Interviewer: Which surface of the target, an acetyltransferase from Bacteroidota, does this minibinder cover?

The target sequence is: MEIGSNSLIEFNSVFSSELPTGKLTIGNNVKINSNVFLDFTGGLEIDDDVVISKDTYIITHSHGYDPRSLPMPKPLKIGKNVWVGAKVIICENVSLIGENSIIAAGAVVTKNVEANTIVGGNPAKMLKIK

The starting binder is: MRFRFEVPFVKDPDDDDGIEKYQVDLYVQDEKGKEKLLKRIIVEKKPEEFKKAFKELEETKEDFLNQ

This is the structural model for those sequences.
């Protein structure tokens, strides 16, 4: 696990890997708010200037259709200057949250998010191009 | 084998200096499901203290994996 300069982590946040090979990288000037769960089993890269709001849950592994199977890594990169809203769920099949995007509070993200967009809802859909 | 870093809310009952402090923990869960605290670091809520703490915890994790 690596964390860059000027980054802060609020209390009750948990970073967890089900595999010894899981890697978490947090860039510079990142804010991770309270009660955030970061699953880094498949690899999780959080680039510079990202804000992750409270109660958000990020998943980077899958068990397919058998919950007792071994975890399958599902890596994710969150591009720079992304704002992840409160109570967001980022599901295992997301490999990229494009830079400068905004994920509205309460969203369930099931697909990659394009750079410079705002997405929201369950499942999350594009709301606006920034 | 699972690794878990967490930042639980901790109010130091003996510390009344008004400085907000965080507990940063590294746990490992073995193949039998037994969880063990490998290291605990108390930090002030400052970016440089978090960076140093997580670097030390990562070194502890690597040392554990190499034993």
């Amino acid at each position: 696990m690596e964390i860059g300069s000027n980054s802060l982590i609020e209390f009750n946040s948990v970073f967890s890997s089900e595999l010894p090979t899981g890697k978490l990288t947090i860039g510079n000037n990142v804010k991770i708010n309270s009660n955030v769960f970061l699953d880094f089993t498949g690899g999780l890269e959080i680039d510079d200037d990202v804000v992750i709001s409270k109660d958000t849950y990020i998943i980077t592994h899958s068990h397919g259709y058998d919950p007792r199977s071994l975890p399958m890594p599902k890596p994710l990169k969150i591009g720079k200057n992304v704002w992840v809203g409160a109570k967001v769920i980022i599901c295992e099949n997301v490999s990229l949250i494009g830079e400068n995007s905004i994920i509205a509070a309460g969203a369930v993200v099931t697909k990659n998010v394009e750079a410079n967009t705002i997405v929201g809802g369950n499942p999350a859909k594009m709301l606006k191009i920034k | 084998m699972r690794f878990r870093f967490e930042v639980p809310f901790v109010k130091d009952p003996d510390d009344d200096d008004g400085i907000e402090k965080y507990q940063v923990d590294l746990y490992v869960q073995d193949e039998k499901g037994k969880e063990k605290l490998l290291k605990r670091i108390i930090v002030e809520k400052k970016p440089e203290e978090f960076k140093k703490a997580f670097k030390e915890l990562e070194e502890t994790k690597e040392d554990f994996l190499n034993q």

Designer: Mostly the N-terminal loops and strand, from target Met1 to Pro20. The binder's first strand pairs with target Asn12 to Ser17, while its helix lays Phe50 and Phe54 over a hydrophobic patch that includes target Leu8, Ile9 and Phe15. All structures and outcomes here are computed, and none is measured.

Interviewer: What does V7I+F50R+L65V do?

Designer: It makes a poorer predicted binder, with no reliable placement on the target. Originally, binder Val7 touches target Ile9, binder Phe50 covers target Leu8 and Ile9, and binder Leu65 meets target Pro20. A charged arginine on that greasy patch may be costly, but the swaps can't be separated.

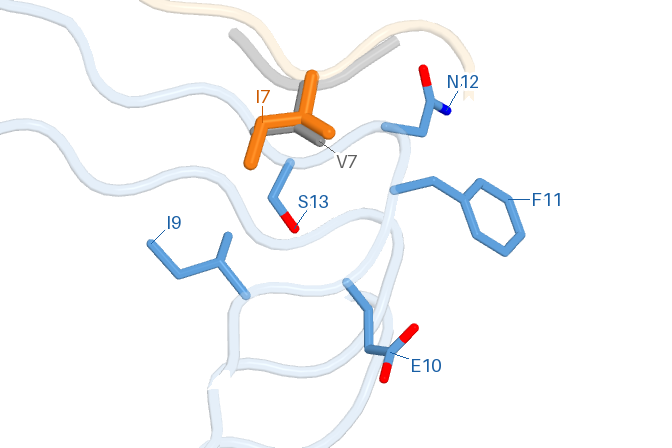
V7I beside target Ile9 to Ser13, with the old side chain gray, the new one orange and target residues blue. Throughout, dashed lines are the polar contacts of just the one model drawn; a bond that most other predictions lack is treated as absent in the text.

Interviewer: And P47L?

Designer: This variant is also a poorer predicted binder. Binder Pro47 sits in a loop against target Asn6 and Leu8, and with leucine no convincing complex forms. Perhaps the loop has little room for a longer side chain.

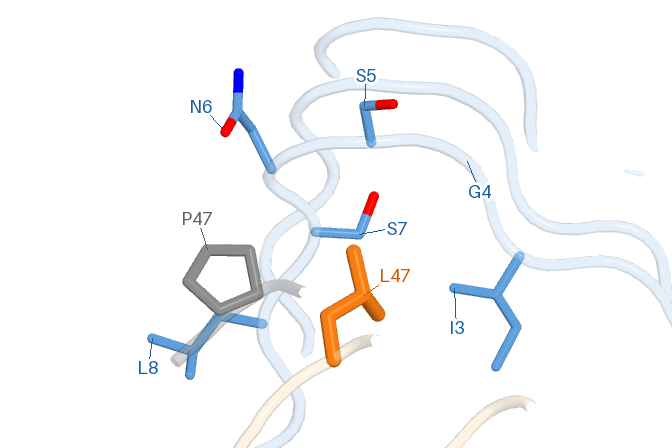
P47L near target Ile3 to Leu8.

Interviewer: What about F9I+Y22L+P47G?

Designer: Again a poorer predicted binder, with an uncertain pose. At the start, binder Phe9 and Tyr22 both lean on target Phe11, and the tyrosine hydrogen-bonds to target Glu10. Leucine's side chain can't make that bond, and glycine may loosen the loop, but neither can be singled out.

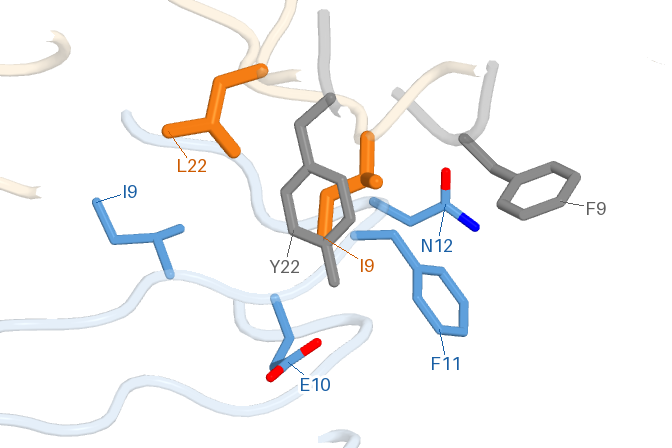
F9I+Y22L beside target Ile9 to Asn12.

Interviewer: And F9I alone?

Designer: That is a far better predicted binder, and becomes the working design. Where phenylalanine lay on target Phe11, isoleucine nestles against target Ile9 and Phe15, its backbone pairing with target Asn12 and Ser13.

The binder's strand slides by two residues: Ile9 takes over from Val7, Val7 pairs with target Phe15, Phe5 pairs with target Ser17, and Arg4 replaces Arg2 at target Glu18. Isoleucine favors strands, and its compact, branched shape probably suits this new register.

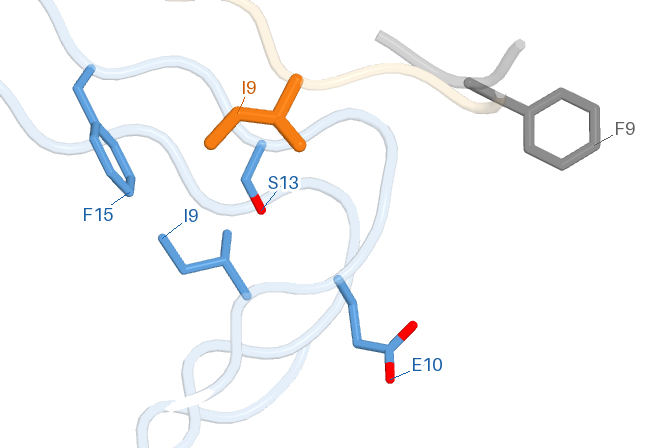
F9I with target Ile9, Glu10, Ser13 and Phe15, the old binder laid onto the new pose.

Interviewer: From there, how does F5K+Y22E+K45H fare?

Designer: It is a far poorer predicted binder. Binder Lys5 keeps the backbone bond to target Ser17 but trades target Pro20 for Phe40. Binder Glu22 loses the tyrosine's hold on target Glu10 and Phe11, and binder His45 offers Glu10 a hydrogen bond in place of a salt bridge. Adding negative charge near that glutamate while removing positive charge plausibly contributes.

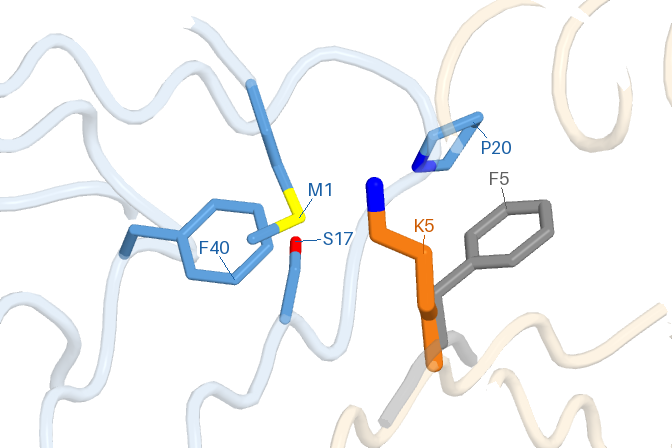
F5K among target Met1, Ser17, Pro20 and Phe40.

Interviewer: What happens with V7A?

Designer: The result is a much poorer predicted binder. Binder Val7 touches target Met1 and pairs with target Phe15, whereas alanine ends up at target Phe11 in a shifted pose. Binder Phe5 also leaves target Ser17 and Pro20. Valine's bulk and preference for strands may help hold the register.

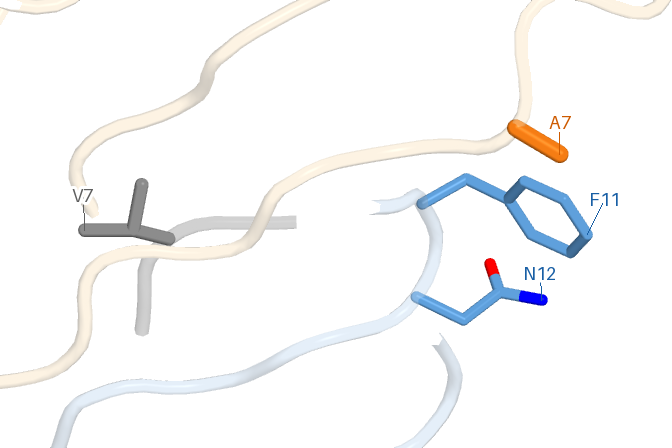
V7A with target Phe11 and Asn12, the old binder laid onto the new pose.

Interviewer: And P8N?

Designer: A far poorer predicted binder, without a trustworthy pose. Binder Pro8 only grazes target Ser13 and Val14, so its contacts don't explain the drop.

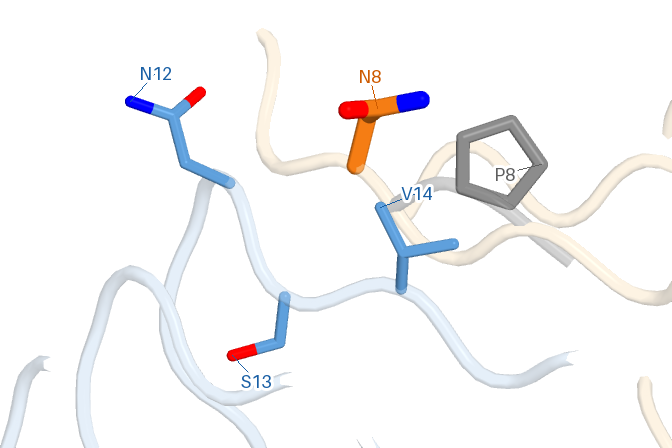
P8N near target Asn12 to Val14, the variant laid onto the earlier pose.

Interviewer: What comes of R4K+Y22I+L65F?

Designer: Together they give a much poorer predicted binder. Binder Lys4 loses arginine's salt bridge to target Glu18, though binder Arg2 picks one up. Binder Ile22 keeps target Phe11 but lacks the hydrogen bond to target Glu10, while binder Phe65 still meets target Pro20. The altered polar contacts may matter, though no swap is isolated.

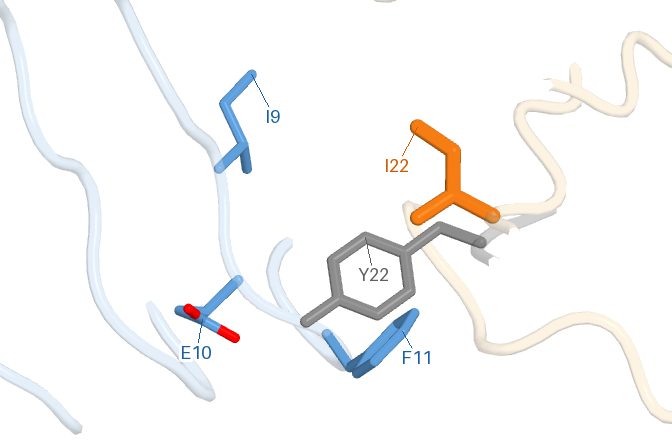
Y22I beside target Ile9, Glu10 and Phe11.

Interviewer: How about I9W?

Designer: Tryptophan makes a far poorer predicted binder. It rests on target Phe11, giving up isoleucine's place against target Ile9 and Phe15, and the strand slips back toward its starting register. Phenylalanine sits much the same way, suggesting that aromatic rings are too large for the spot isoleucine fills.

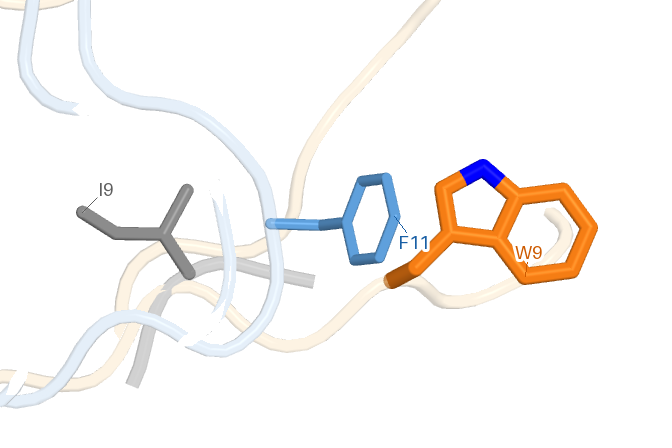
I9W with target Phe11, the old binder laid onto the new pose.

Interviewer: And K51E, in the helix?

Designer: It is a much poorer predicted binder. Binder Lys51 lies along target Ile3 and hydrogen-bonds to target Ser5. Glutamate touches target Gly4 instead, and the pose moves. Lysine probably fits because it combines a long nonpolar stem with a hydrogen-bond donor.

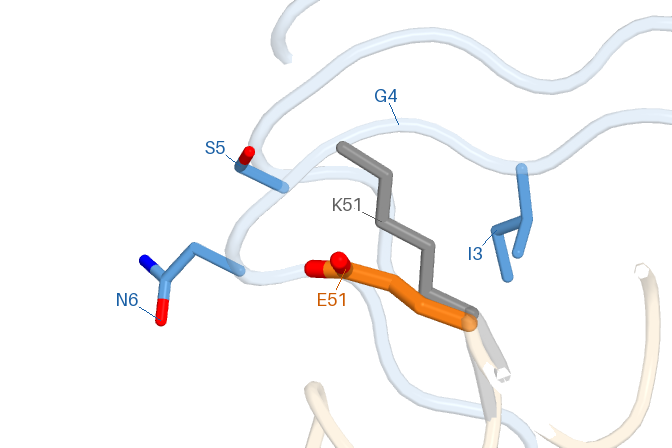
K51E near target Ile3 to Asn6.

Interviewer: What does P47E give?

Designer: A far poorer predicted binder that can't be placed with confidence. Glutamate replaces the proline resting on target Asn6 and Leu8. As with leucine, a longer side chain may not fit this loop.

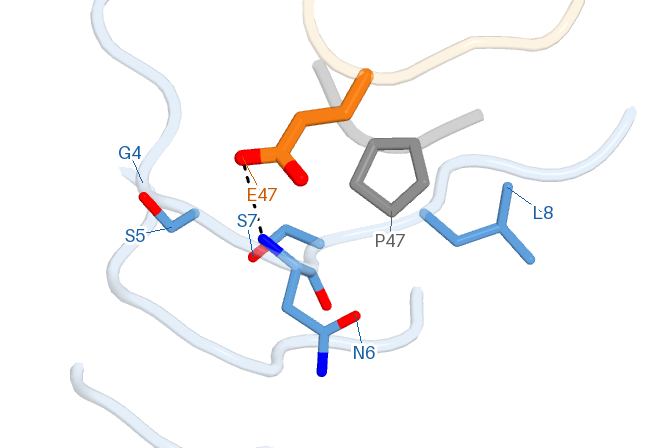
P47E beside target Gly4 to Leu8.

Interviewer: And L65Q?

Designer: That swap yields a much poorer predicted binder. Binder Leu65 sits against target Pro20, which glutamine hardly reaches, and binder Glu6 loses contact with target Ser16. The proline ring seems to prefer a hydrophobic partner.

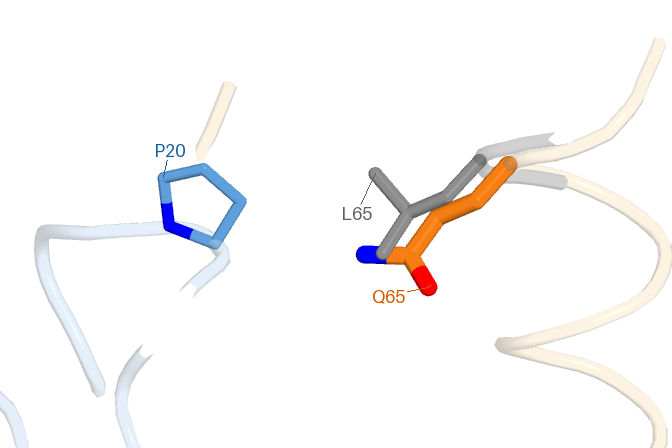
L65Q beside target Pro20.

Interviewer: What about F54M?

Designer: This is a far poorer predicted binder, with no dependable pose. Binder Phe54 spans target Ile3, Ile9 and Phe15. Methionine is hydrophobic too, but its flexible chain presumably can't fill the space like a broad, rigid ring.

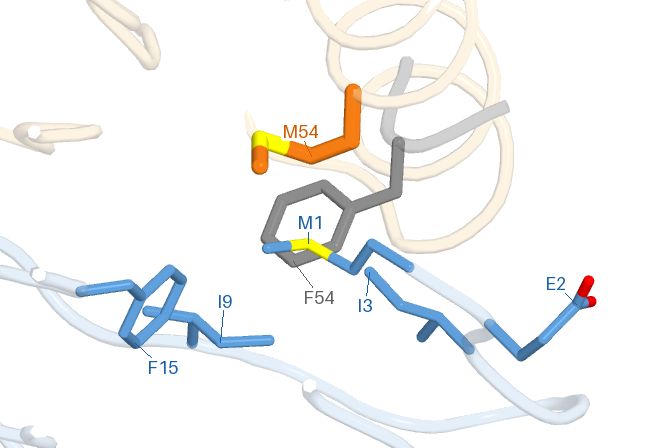
F54M among target Met1 to Ile3, Ile9 and Phe15.

Interviewer: How does R4T+F5Y+P8N compare?

Designer: It is about as good a predicted binder as the working design, which stays unchanged. The strand returns to its starting register. Binder Thr4 hydrogen-bonds to target Ser16 instead of bridging to Glu18, and binder Tyr5 leaves target Ser17 and Pro20 for Met1, Phe15 and Phe40. Binder Asn8 makes little contact. The new contacts may offset the lost ones, and the harm from P8N evidently depends on context.

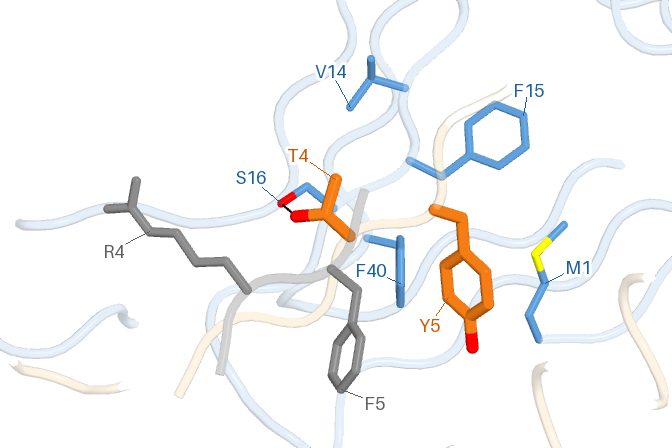
R4T+F5Y with target Met1, Val14 to Ser16 and Phe40, the old binder laid onto the new pose.

Interviewer: And R4T+P47G+E58S?

Designer: This variant is a better predicted binder, and all three swaps enter the working design. Binder Thr4 gives up the salt bridge to target Glu18, and binder Gly47 only brushes the loop that proline rested on. Binder Ser58 keeps the hydrogen bond to target Met1's backbone and now also presses against that residue.

Elsewhere, binder Val7, Glu48 and Phe50 gain contact with target Phe15, Ser5 and Ile3, respectively. Smaller side chains may let the helix settle closer, but the credit belongs to the combination.

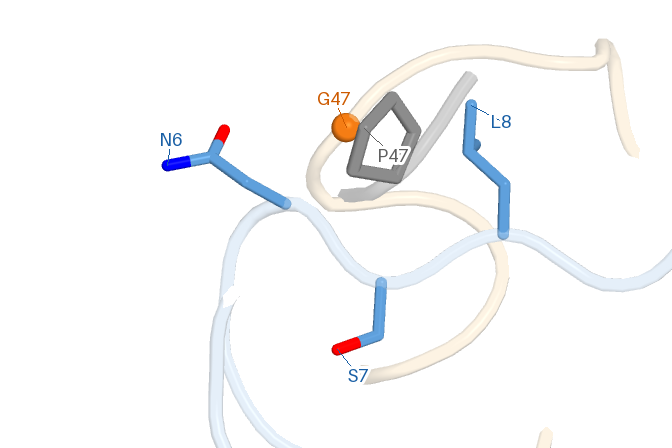
P47G beside target Asn6, Ser7 and Leu8.

Interviewer: What does F5Y do on that background?

Designer: It produces a far poorer predicted binder. Binder Tyr5 again abandons target Ser17 and Pro20 for Met1, Phe15 and Phe40, and binder Val7 loses its pairing with target Phe15. Both tyrosine variants take the starting register, so the added hydroxyl may favor it, at a cost that depends on the other swaps.

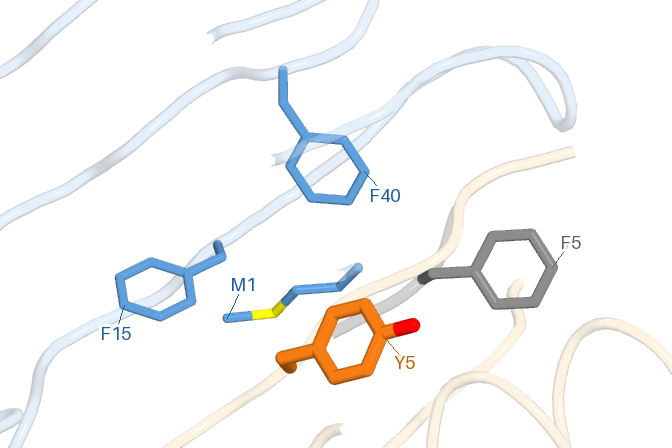
F5Y with target Met1, Phe15 and Phe40, the old binder laid onto the new pose.

Interviewer: Which design comes out best overall?

Designer: The one carrying R4T+F9I+P47G+E58S, a far better predicted binder than the start, with a confidently modelled interface.

Its sequence is: MRFTFEVPIVKDPDDDDGIEKYQVDLYVQDEKGKEKLLKRIIVEKKGEEFKKAFKELSETKEDFLNQ

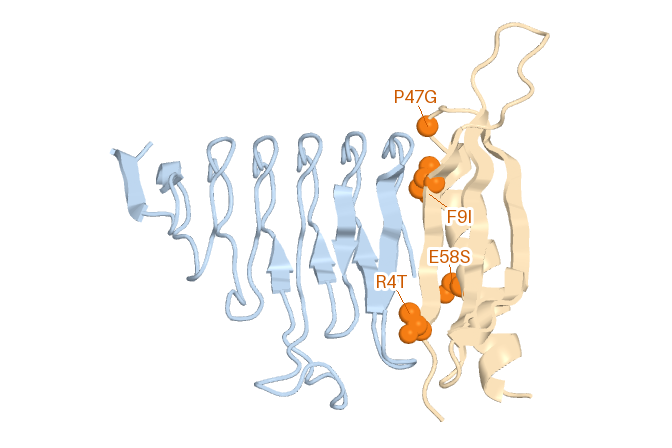
The whole final complex, with the target pale blue, the binder pale orange and side chains that differ from the start as orange spheres.

Interviewer: So what does this target want from a binder?

Designer: The predictions favor a paired strand with phenylalanine at binder position 5, against target Pro20, and branched hydrophobic residues at 7 and 9, against target Phe15. F9I is the only swap that brings a gain by itself.

On the binder's helix, they favor Phe50 and Phe54 over the patch around target Ile9, Lys51 reaching target Ser5, and a hydrophobic residue at 65. Binder Tyr22 and Lys45 hold target Glu10, although their swaps come only in groups, as do the favorable small residues at 4, 47 and 58.

They argue against aromatics at binder position 9, alanine at 7, longer side chains at 47, glutamate at 51, methionine at 54 and glutamine at 65, and against F5Y or P8N alone.